# Residue replacements in a nanobody against nitrate reductase

The target was nitrate reductase from a Rhodospirillaceae bacterium, possibly just one domain of it: MFSNPKKQNADHTNRVKALVRDIWGIDEGVVIMVSELKCYEDGCPELETVVVLMDEGAQPKTIKINKCLSEIDVKTISSHCPA

The starting nanobody, numbered sequentially rather than by an antibody scheme: QVQLQESGGGSVQAGGSLKLSCAASGRTSSIRAYGWFRQAPGQDREFVATIFKSGTTYYADSVKGRFTISRDNAKNTGYLQMNSLKPEDTAVYYCAASVRRGAINEDEFQYWGQGTQVTVSS

Predicted starting complex, target first:
Amino acid sequence: MFSNPKKQNADHTNRVKALVRDIWGIDEGVVIMVSELKCYEDGCPELETVVVLMDEGAQPKTIKINKCLSEIDVKTISSHCPA
Amino acid sequence: QVQLQESGGGSVQAGGSLKLSCAASGRTSSIRAYGWFRQAPGQDREFVATIFKSGTTYYADSVKGRFTISRDNAKNTGYLQMNSLKPEDTAVYYCAASVRRGAINEDEFQYWGQGTQVTVSS
């Protein structure tokens, strides 16, 4: 009866990768990694999303978003477009 | 280069429907997004909807649930189905295309049609 949290995160991960590729104009040859980080330290209960763009021959570009995966939408990705 | 031509505009009674088309020609494989914008008399041009290459859609709050954007890549055409039209929807509607990225802001679209008039009567 409960949804599978791992499947829900995988679905959201794929959704966010698709948004990043579309909205930031990322070429198909660039690998997009999306991770949701949990903070277990006292006073840091928030989840955040980390996007890493890996292009052959370039340093990885990391973009942090102070939202959990499920909260990320088109406006979120649009406002975090890297320079 | 990309050229865009809108069609399907016209007059309709409130509550009616219209379907706009945006025929693209030229280097159409470079199109990452089709967008629709509109401009009412005396107003700034406003965002209506965009559809990305992946098929993901995004809508202005004022049209959510009433308008549906779509694209047919085989025909190089974008569409805007407008249902439950209100007098407030009266405007010139512009098709736009972005070749750089999926876009939601006016300045992110490089190619524009000439516009098509939509008039919704009470």

All structures and binding outcomes here were computed, with no experimental measurements behind them.

## The CDR1 and CDR3 contacts

The first trial combined R32N and R101P, and in terms of predicted binding it was a step backward from the starting design. The binder's R32 had rested against target G25, and its R101 against target I23. With both arginines gone, the nanobody could not be placed reliably, and neither replacement could be blamed individually. The starting design remained the running best.

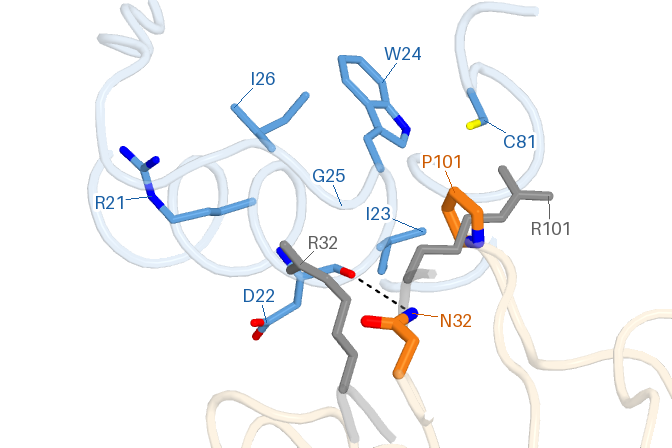
R32N and R101P near target I23, W24 and G25, with old side chains in gray, new ones in orange and target residues in blue. Here and below, any dashes link polar atoms that lie close in one sampled model; the text goes by what most predictions agree on, which may be fewer bonds.

G102D was predicted to be unfavorable for binding. The glycine had made a backbone-to-backbone hydrogen bond with target D22, whereas the variant had no dependable bound position. An aspartate here would bring a negative charge close to an acidic target residue, so repulsion was a plausible cause.

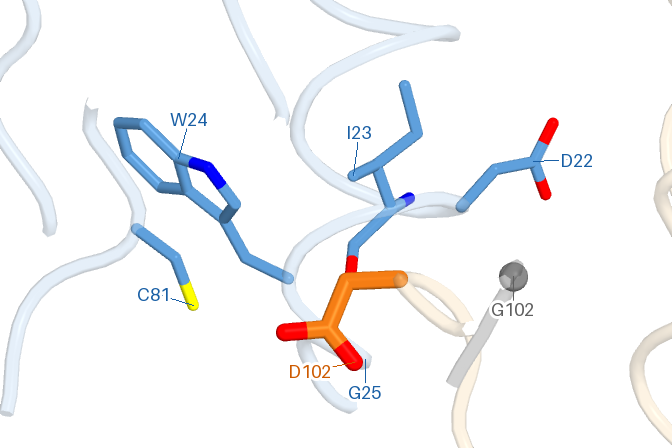
G102D laid onto the earlier design's pose, near target D22, I23 and C81.

## The CDR2 phenylalanine

Carrying F52R, the nanobody was predicted to be a weaker binder than the running best. F52 had lain against target D22, I23 and V74, and no convincing complex emerged without it. Arginine might have looked like a partner for the aspartate, but the greasy isoleucine and valine probably suited an aromatic ring better than a flexible, charged chain.

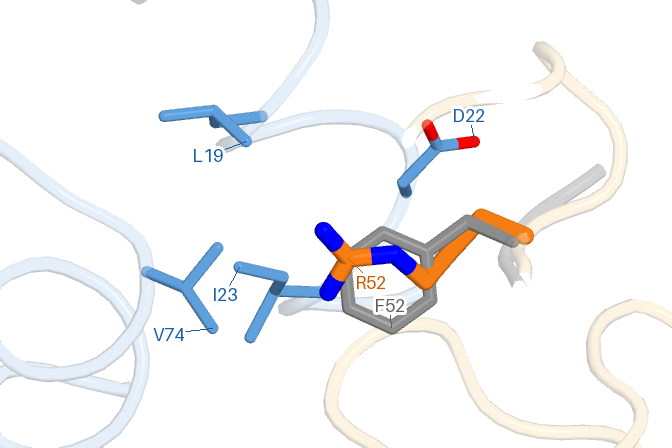
F52R laid onto the earlier design's pose, with target L19, D22, I23 and V74.

## The arginines of CDR1 and CDR3

Relative to the running best, R32L with R101W made the modelled interaction weaker. These replacements put hydrophobic side chains where the arginines had met target G25 and I23, and the binding geometry became uncertain. Extra nonpolar surface did not help in this combination, though the trial could not separate the two effects.

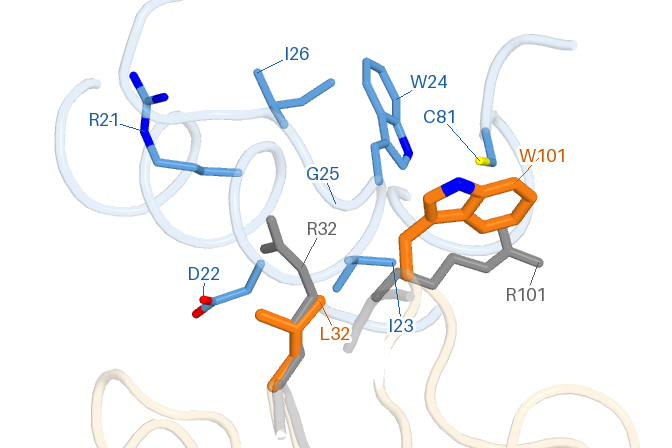
R32L and R101W laid onto the earlier design's pose, near target I23, W24 and G25.

## The loops facing target D22, I23 and S78

In the model, S54Y appeared to leave the nanobody better at binding the target. Serine had hydrogen-bonded to target D22. Tyrosine packed against that residue and bonded to it through the backbone, while the binder's G55 backbone and both the backbone and side chain of T56 gained hydrogen bonds to it.

A loop that points several backbone NH groups at a carboxylate is a common way to hold an anion. That arrangement probably outweighed the contacts lost between binder R32 and target G25, and between binder F52 and target D22 and V74. S54Y was carried forward.

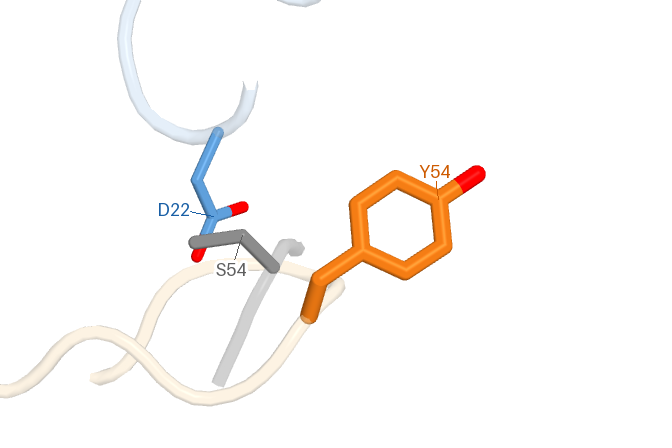
S54Y beside target D22, with the old binder laid onto the new pose.

For computed binding, G102A was an improvement over the running best. In the S54Y design, the glycine had only grazed target S78. Alanine packed against target S78 and C81, and its backbone hydrogen-bonded to S78 and to the backbone of target I23, although binder I104 lost touch with target V74. The methyl group may have filled a small space while restricting the loop's flexibility. G102A was kept.

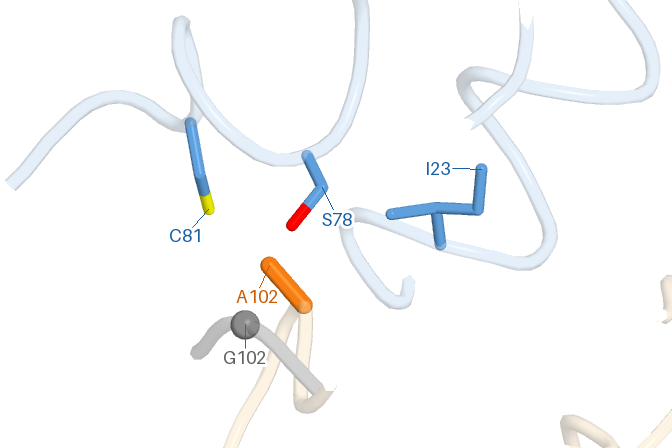
G102A with target I23, S78 and C81.

F52L came out as strongly unfavorable in the prediction. The phenylalanine had been sitting on target I23, and the leucine variant found no trustworthy placement. Since leucine is also hydrophobic, the position seemed to need something more specific, perhaps the ring's size or flat face.

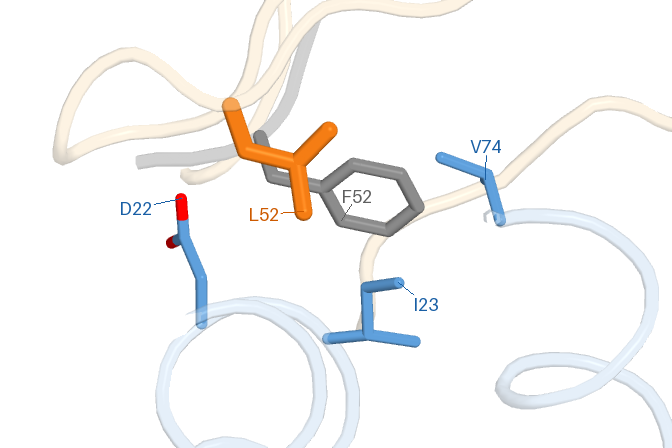
F52L near target D22, I23 and V74.

With N105E, the nanobody was expected to bind more weakly than the running best. The asparagine had made no consistent target contact, and glutamate merely brushed target K75. Meanwhile, binder A102 lost its hydrogen bonds to target I23 and S78 and its packing on C81, and the backbone of binder A103 bonded to S78 instead. Approaching an opposite charge apparently did not repay the disturbance to CDR3.

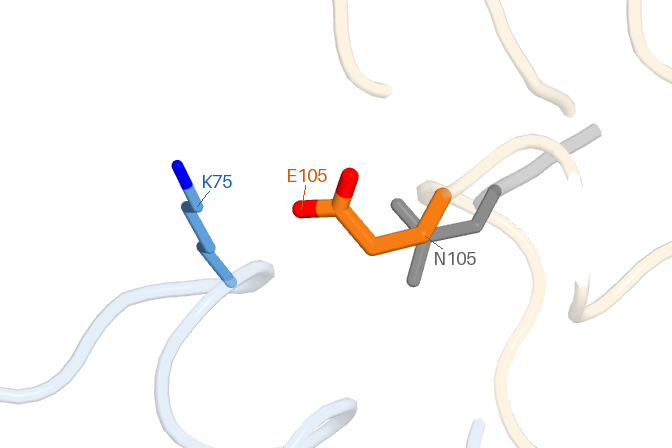
N105E beside target K75.

Compared with the running best, G55H made the predicted interaction stronger. Histidine kept the backbone hydrogen bond that glycine had made to target D22 and added nothing new, so the contacts did not explain the gain. G55H joined S54Y and G102A in the running best.

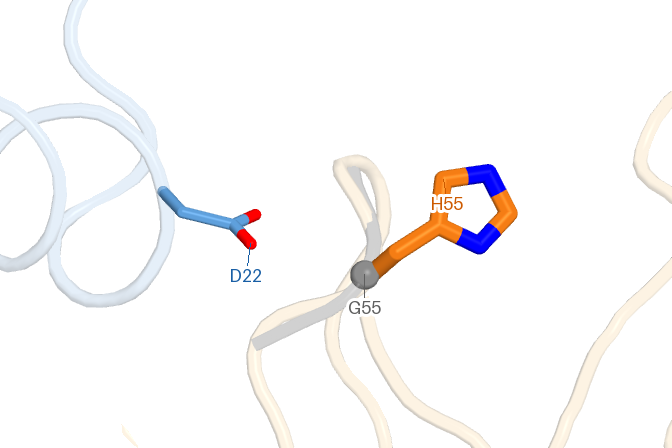
G55H beside target D22.

## Along target V74, K75 and S78

Y58M appeared to leave the modelled nanobody far worse at binding. The tyrosine had covered target V74 and K75, but methionine made no lasting contact, and the binder shifted. Its F52, Y54 and T56 picked up packing against target D22, R21 and L19, respectively. In exchange, binder H55 lost its hydrogen bond to target D22, T56 its packing on target I23, and R101 its bond to the backbone of target P82. The broad ring had probably helped hold the whole nanobody in position.

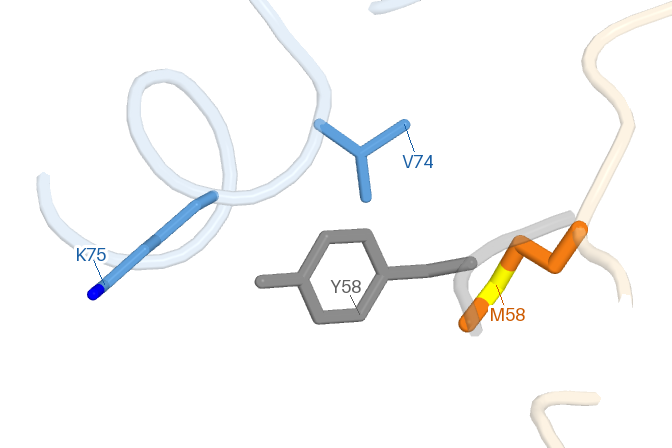
Y58M with target V74 and K75.

In terms of predicted binding, A102S was a large step backward from the running best. Serine only skimmed target S78 and C81, where alanine had packed, and the backbone hydrogen bonds to target I23 and S78 disappeared. A hydroxyl is costly to bury without a partner, which may be why so small a change mattered so much.

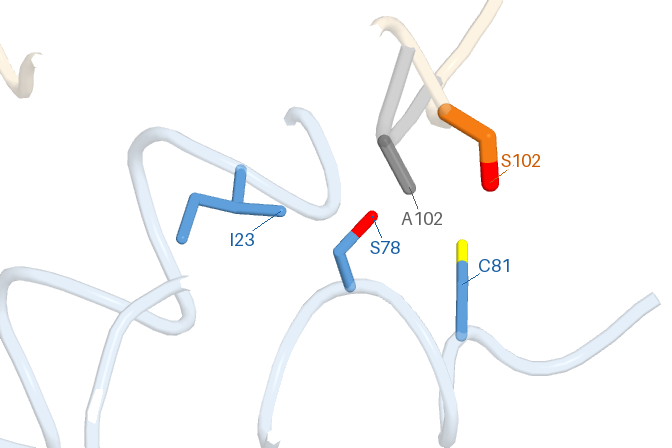
A102S with target I23, S78 and C81.

## Binder positions 54 and 101

Y54L together with R101P was computed to be favorable. Leucine preserved tyrosine's packing and backbone hydrogen bond with target D22. Arginine had by now been lying against target W24 and C81 and bonding to the backbone of target P82 and A83; proline retained the packing and gave up those bonds.

Proline may have stiffened CDR3 in a useful shape, but the gain could not be assigned to either replacement alone. Both were carried forward. R101P had also been part of the unfavorable first trial, with a different partner and background, so a poor result for a pair need not rule out each member.

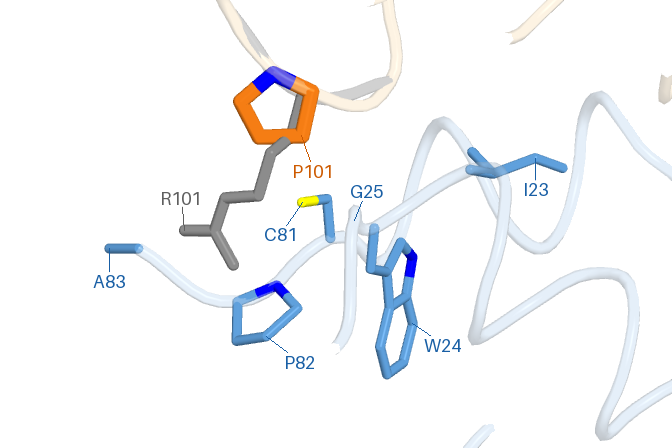
R101P near target W24, C81, P82 and A83.

Carrying L54A, the nanobody was predicted to bind about as well as the running best. Alanine still packed on target D22 and kept the backbone hydrogen bond, suggesting that a bulky side chain was unnecessary here. The running best retained L54.

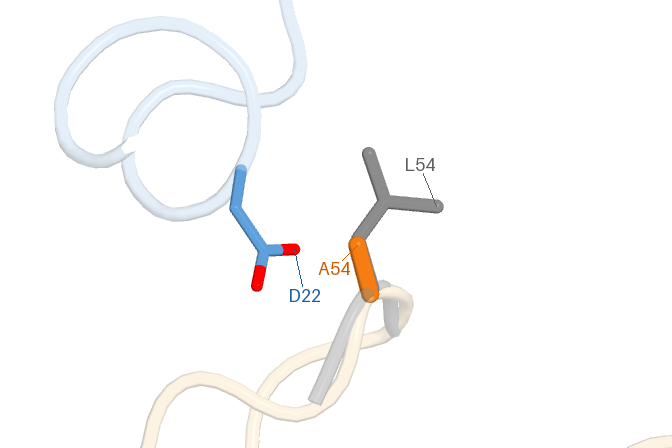
L54A beside target D22.

Relative to the running best, L54G with P101S made the computed interaction far weaker. Glycine kept the backbone bond to target D22 but no longer packed against it, and D22 also lost its hydrogen bond from binder K53 and its packing with T56. Serine touched target I23 as well as W24 and C81, yet binder A102 lost its backbone bond to I23.

New contacts from binder T56 to target V74 and from binder A103 to target S78 did not compensate. Both replacements allow more backbone motion and may have loosened their loops, though their shares were unknown.

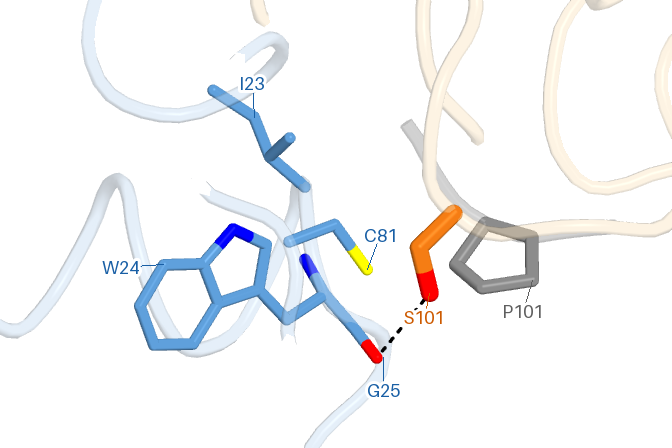
P101S with target I23, W24, G25 and C81.

In the model, P101F appeared to make the nanobody much worse at binding. Like proline, phenylalanine lay against target W24 and C81, and binder I104 gained packing on target V74 and K75. However, binder A102 lost its hydrogen bonds to target I23 and S78, and binder T56 came away from I23. This suggested that proline mattered for how it positioned the neighboring backbone.

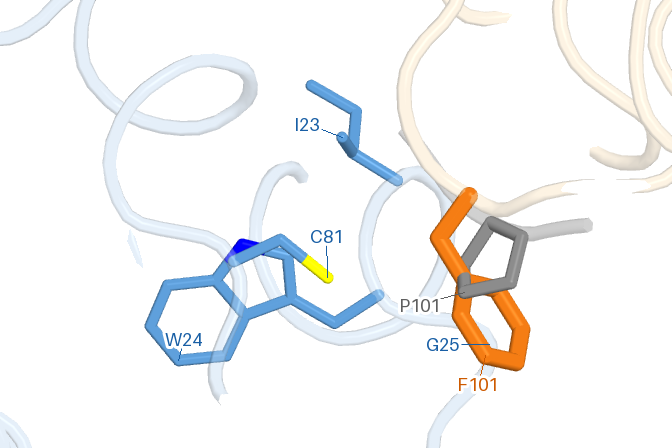
P101F with target I23, W24, G25 and C81.

For predicted binding, L54D with I104P was a major step backward. The nanobody adopted a different pose, in which residue 54 left target D22. The new aspartate packed against target E56, despite their like charges, and formed hydrogen bonds with E56 and the backbone of target G57. Proline had no steady contact to replace that of I104 with target S78. Repulsion from target D22, a distorted CDR3, or both could have driven the move.

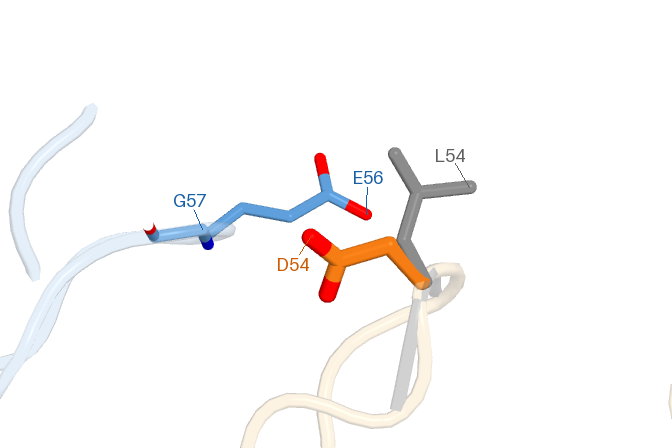
L54D near target E56 and G57, with the old binder laid onto the new pose.

P101V was predicted to be highly unfavorable. Valine is nonpolar and close to proline in size, and it kept the contacts with target W24 and C81. Even so, binder A102 again lost its hydrogen bonds to target I23 and S78, along with its packing on S78. That strengthened the inference that proline's backbone constraint mattered more than its bulk.

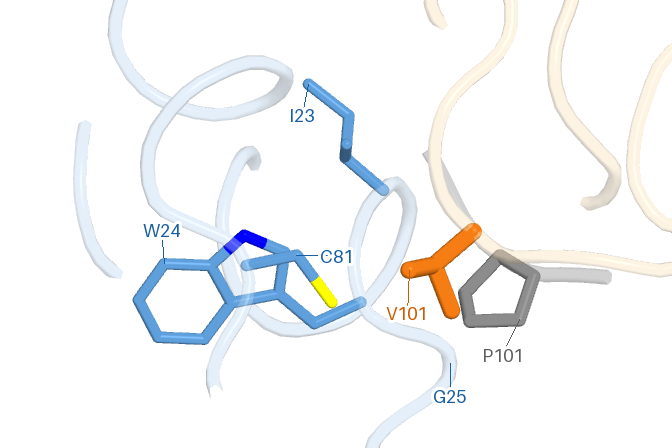
P101V with target I23, W24, G25 and C81.

## Binder position 52 and target I23

With F52L, tried again on the updated running best, the nanobody was expected to be a far weaker binder. As before, removing the ring that rested on target I23 left no reliable bound arrangement. The replacements accepted since the earlier trial had not made leucine an adequate substitute.

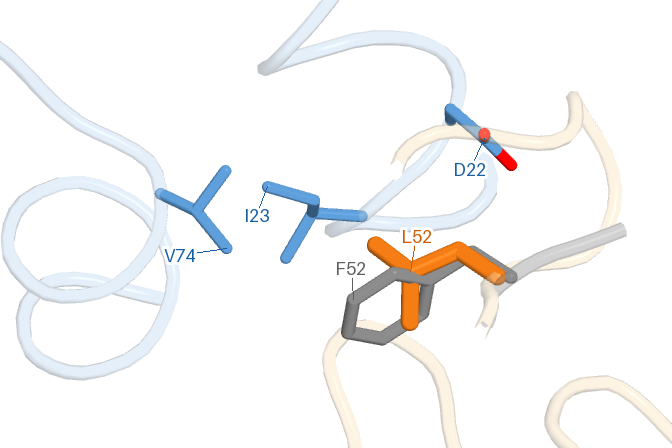
F52L laid onto the earlier design's pose, near target D22, I23 and V74.

Relative to the running best, F52V made the modelled interaction much weaker. This variant could not be positioned with confidence either. Short, branched valine probably could not cover target I23 as phenylalanine had, consistent with the results for leucine and arginine, which also lack an aromatic ring.

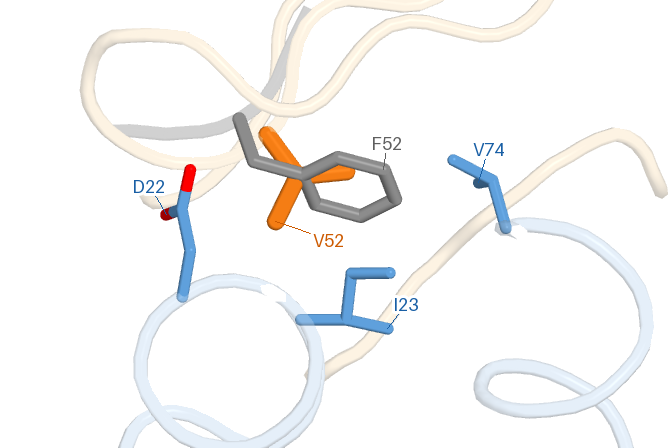
F52V laid onto the earlier design's pose, near target D22, I23 and V74.

## The whole interface

The best design overall carried S54L, G55H, R101P and G102A. It was predicted to bind far better than the starting nanobody, and its interface was modelled with confidence.

Its sequence: QVQLQESGGGSVQAGGSLKLSCAASGRTSSIRAYGWFRQAPGQDREFVATIFKLHTTYYADSVKGRFTISRDNAKNTGYLQMNSLKPEDTAVYYCAASVRPAAINEDEFQYWGQGTQVTVSS

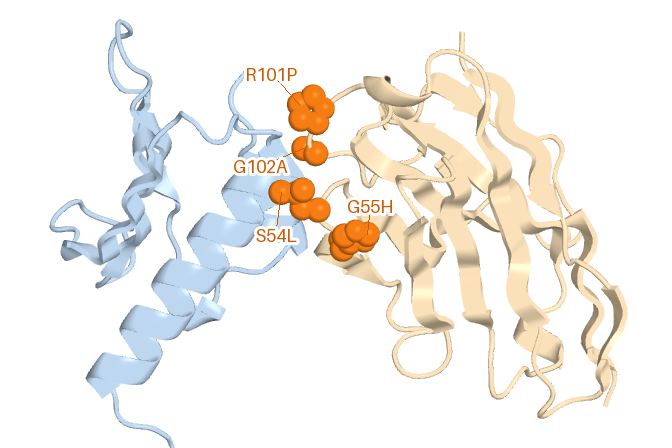
The final complex, with the target in pale blue, the binder in pale orange and the side chains that differ from the start as orange spheres.

The predictions favored a CDR2 loop that held target D22 through backbone hydrogen bonds from binder positions 53 to 56, helped by the T56 hydroxyl. At position 54, leucine and alanine served about equally well. At 55, histidine was preferred to glycine for reasons the contacts did not reveal. Aromatic binder residues flanked this loop, with F52 on target I23 and Y58 on target V74 and K75.

In CDR3, the predictions favored proline at 101 against target W24 and C81, followed by a small, nonpolar alanine at 102 whose backbone could reach target I23 and S78. Binder I104 added packing on S78, although it was never replaced on its own.

The changes to avoid, on these predictions, were removing the ring at binder position 52 or 58, putting a polar or acidic side chain at 102, introducing glutamate at 105, and exchanging P101 for another hydrophobic residue. Glycine and aspartate at 54 were also suspect, but were tried only alongside other replacements. Overall, the models favored preserving the backbone hydrogen bonds of both loops over gaining extra packing at their expense.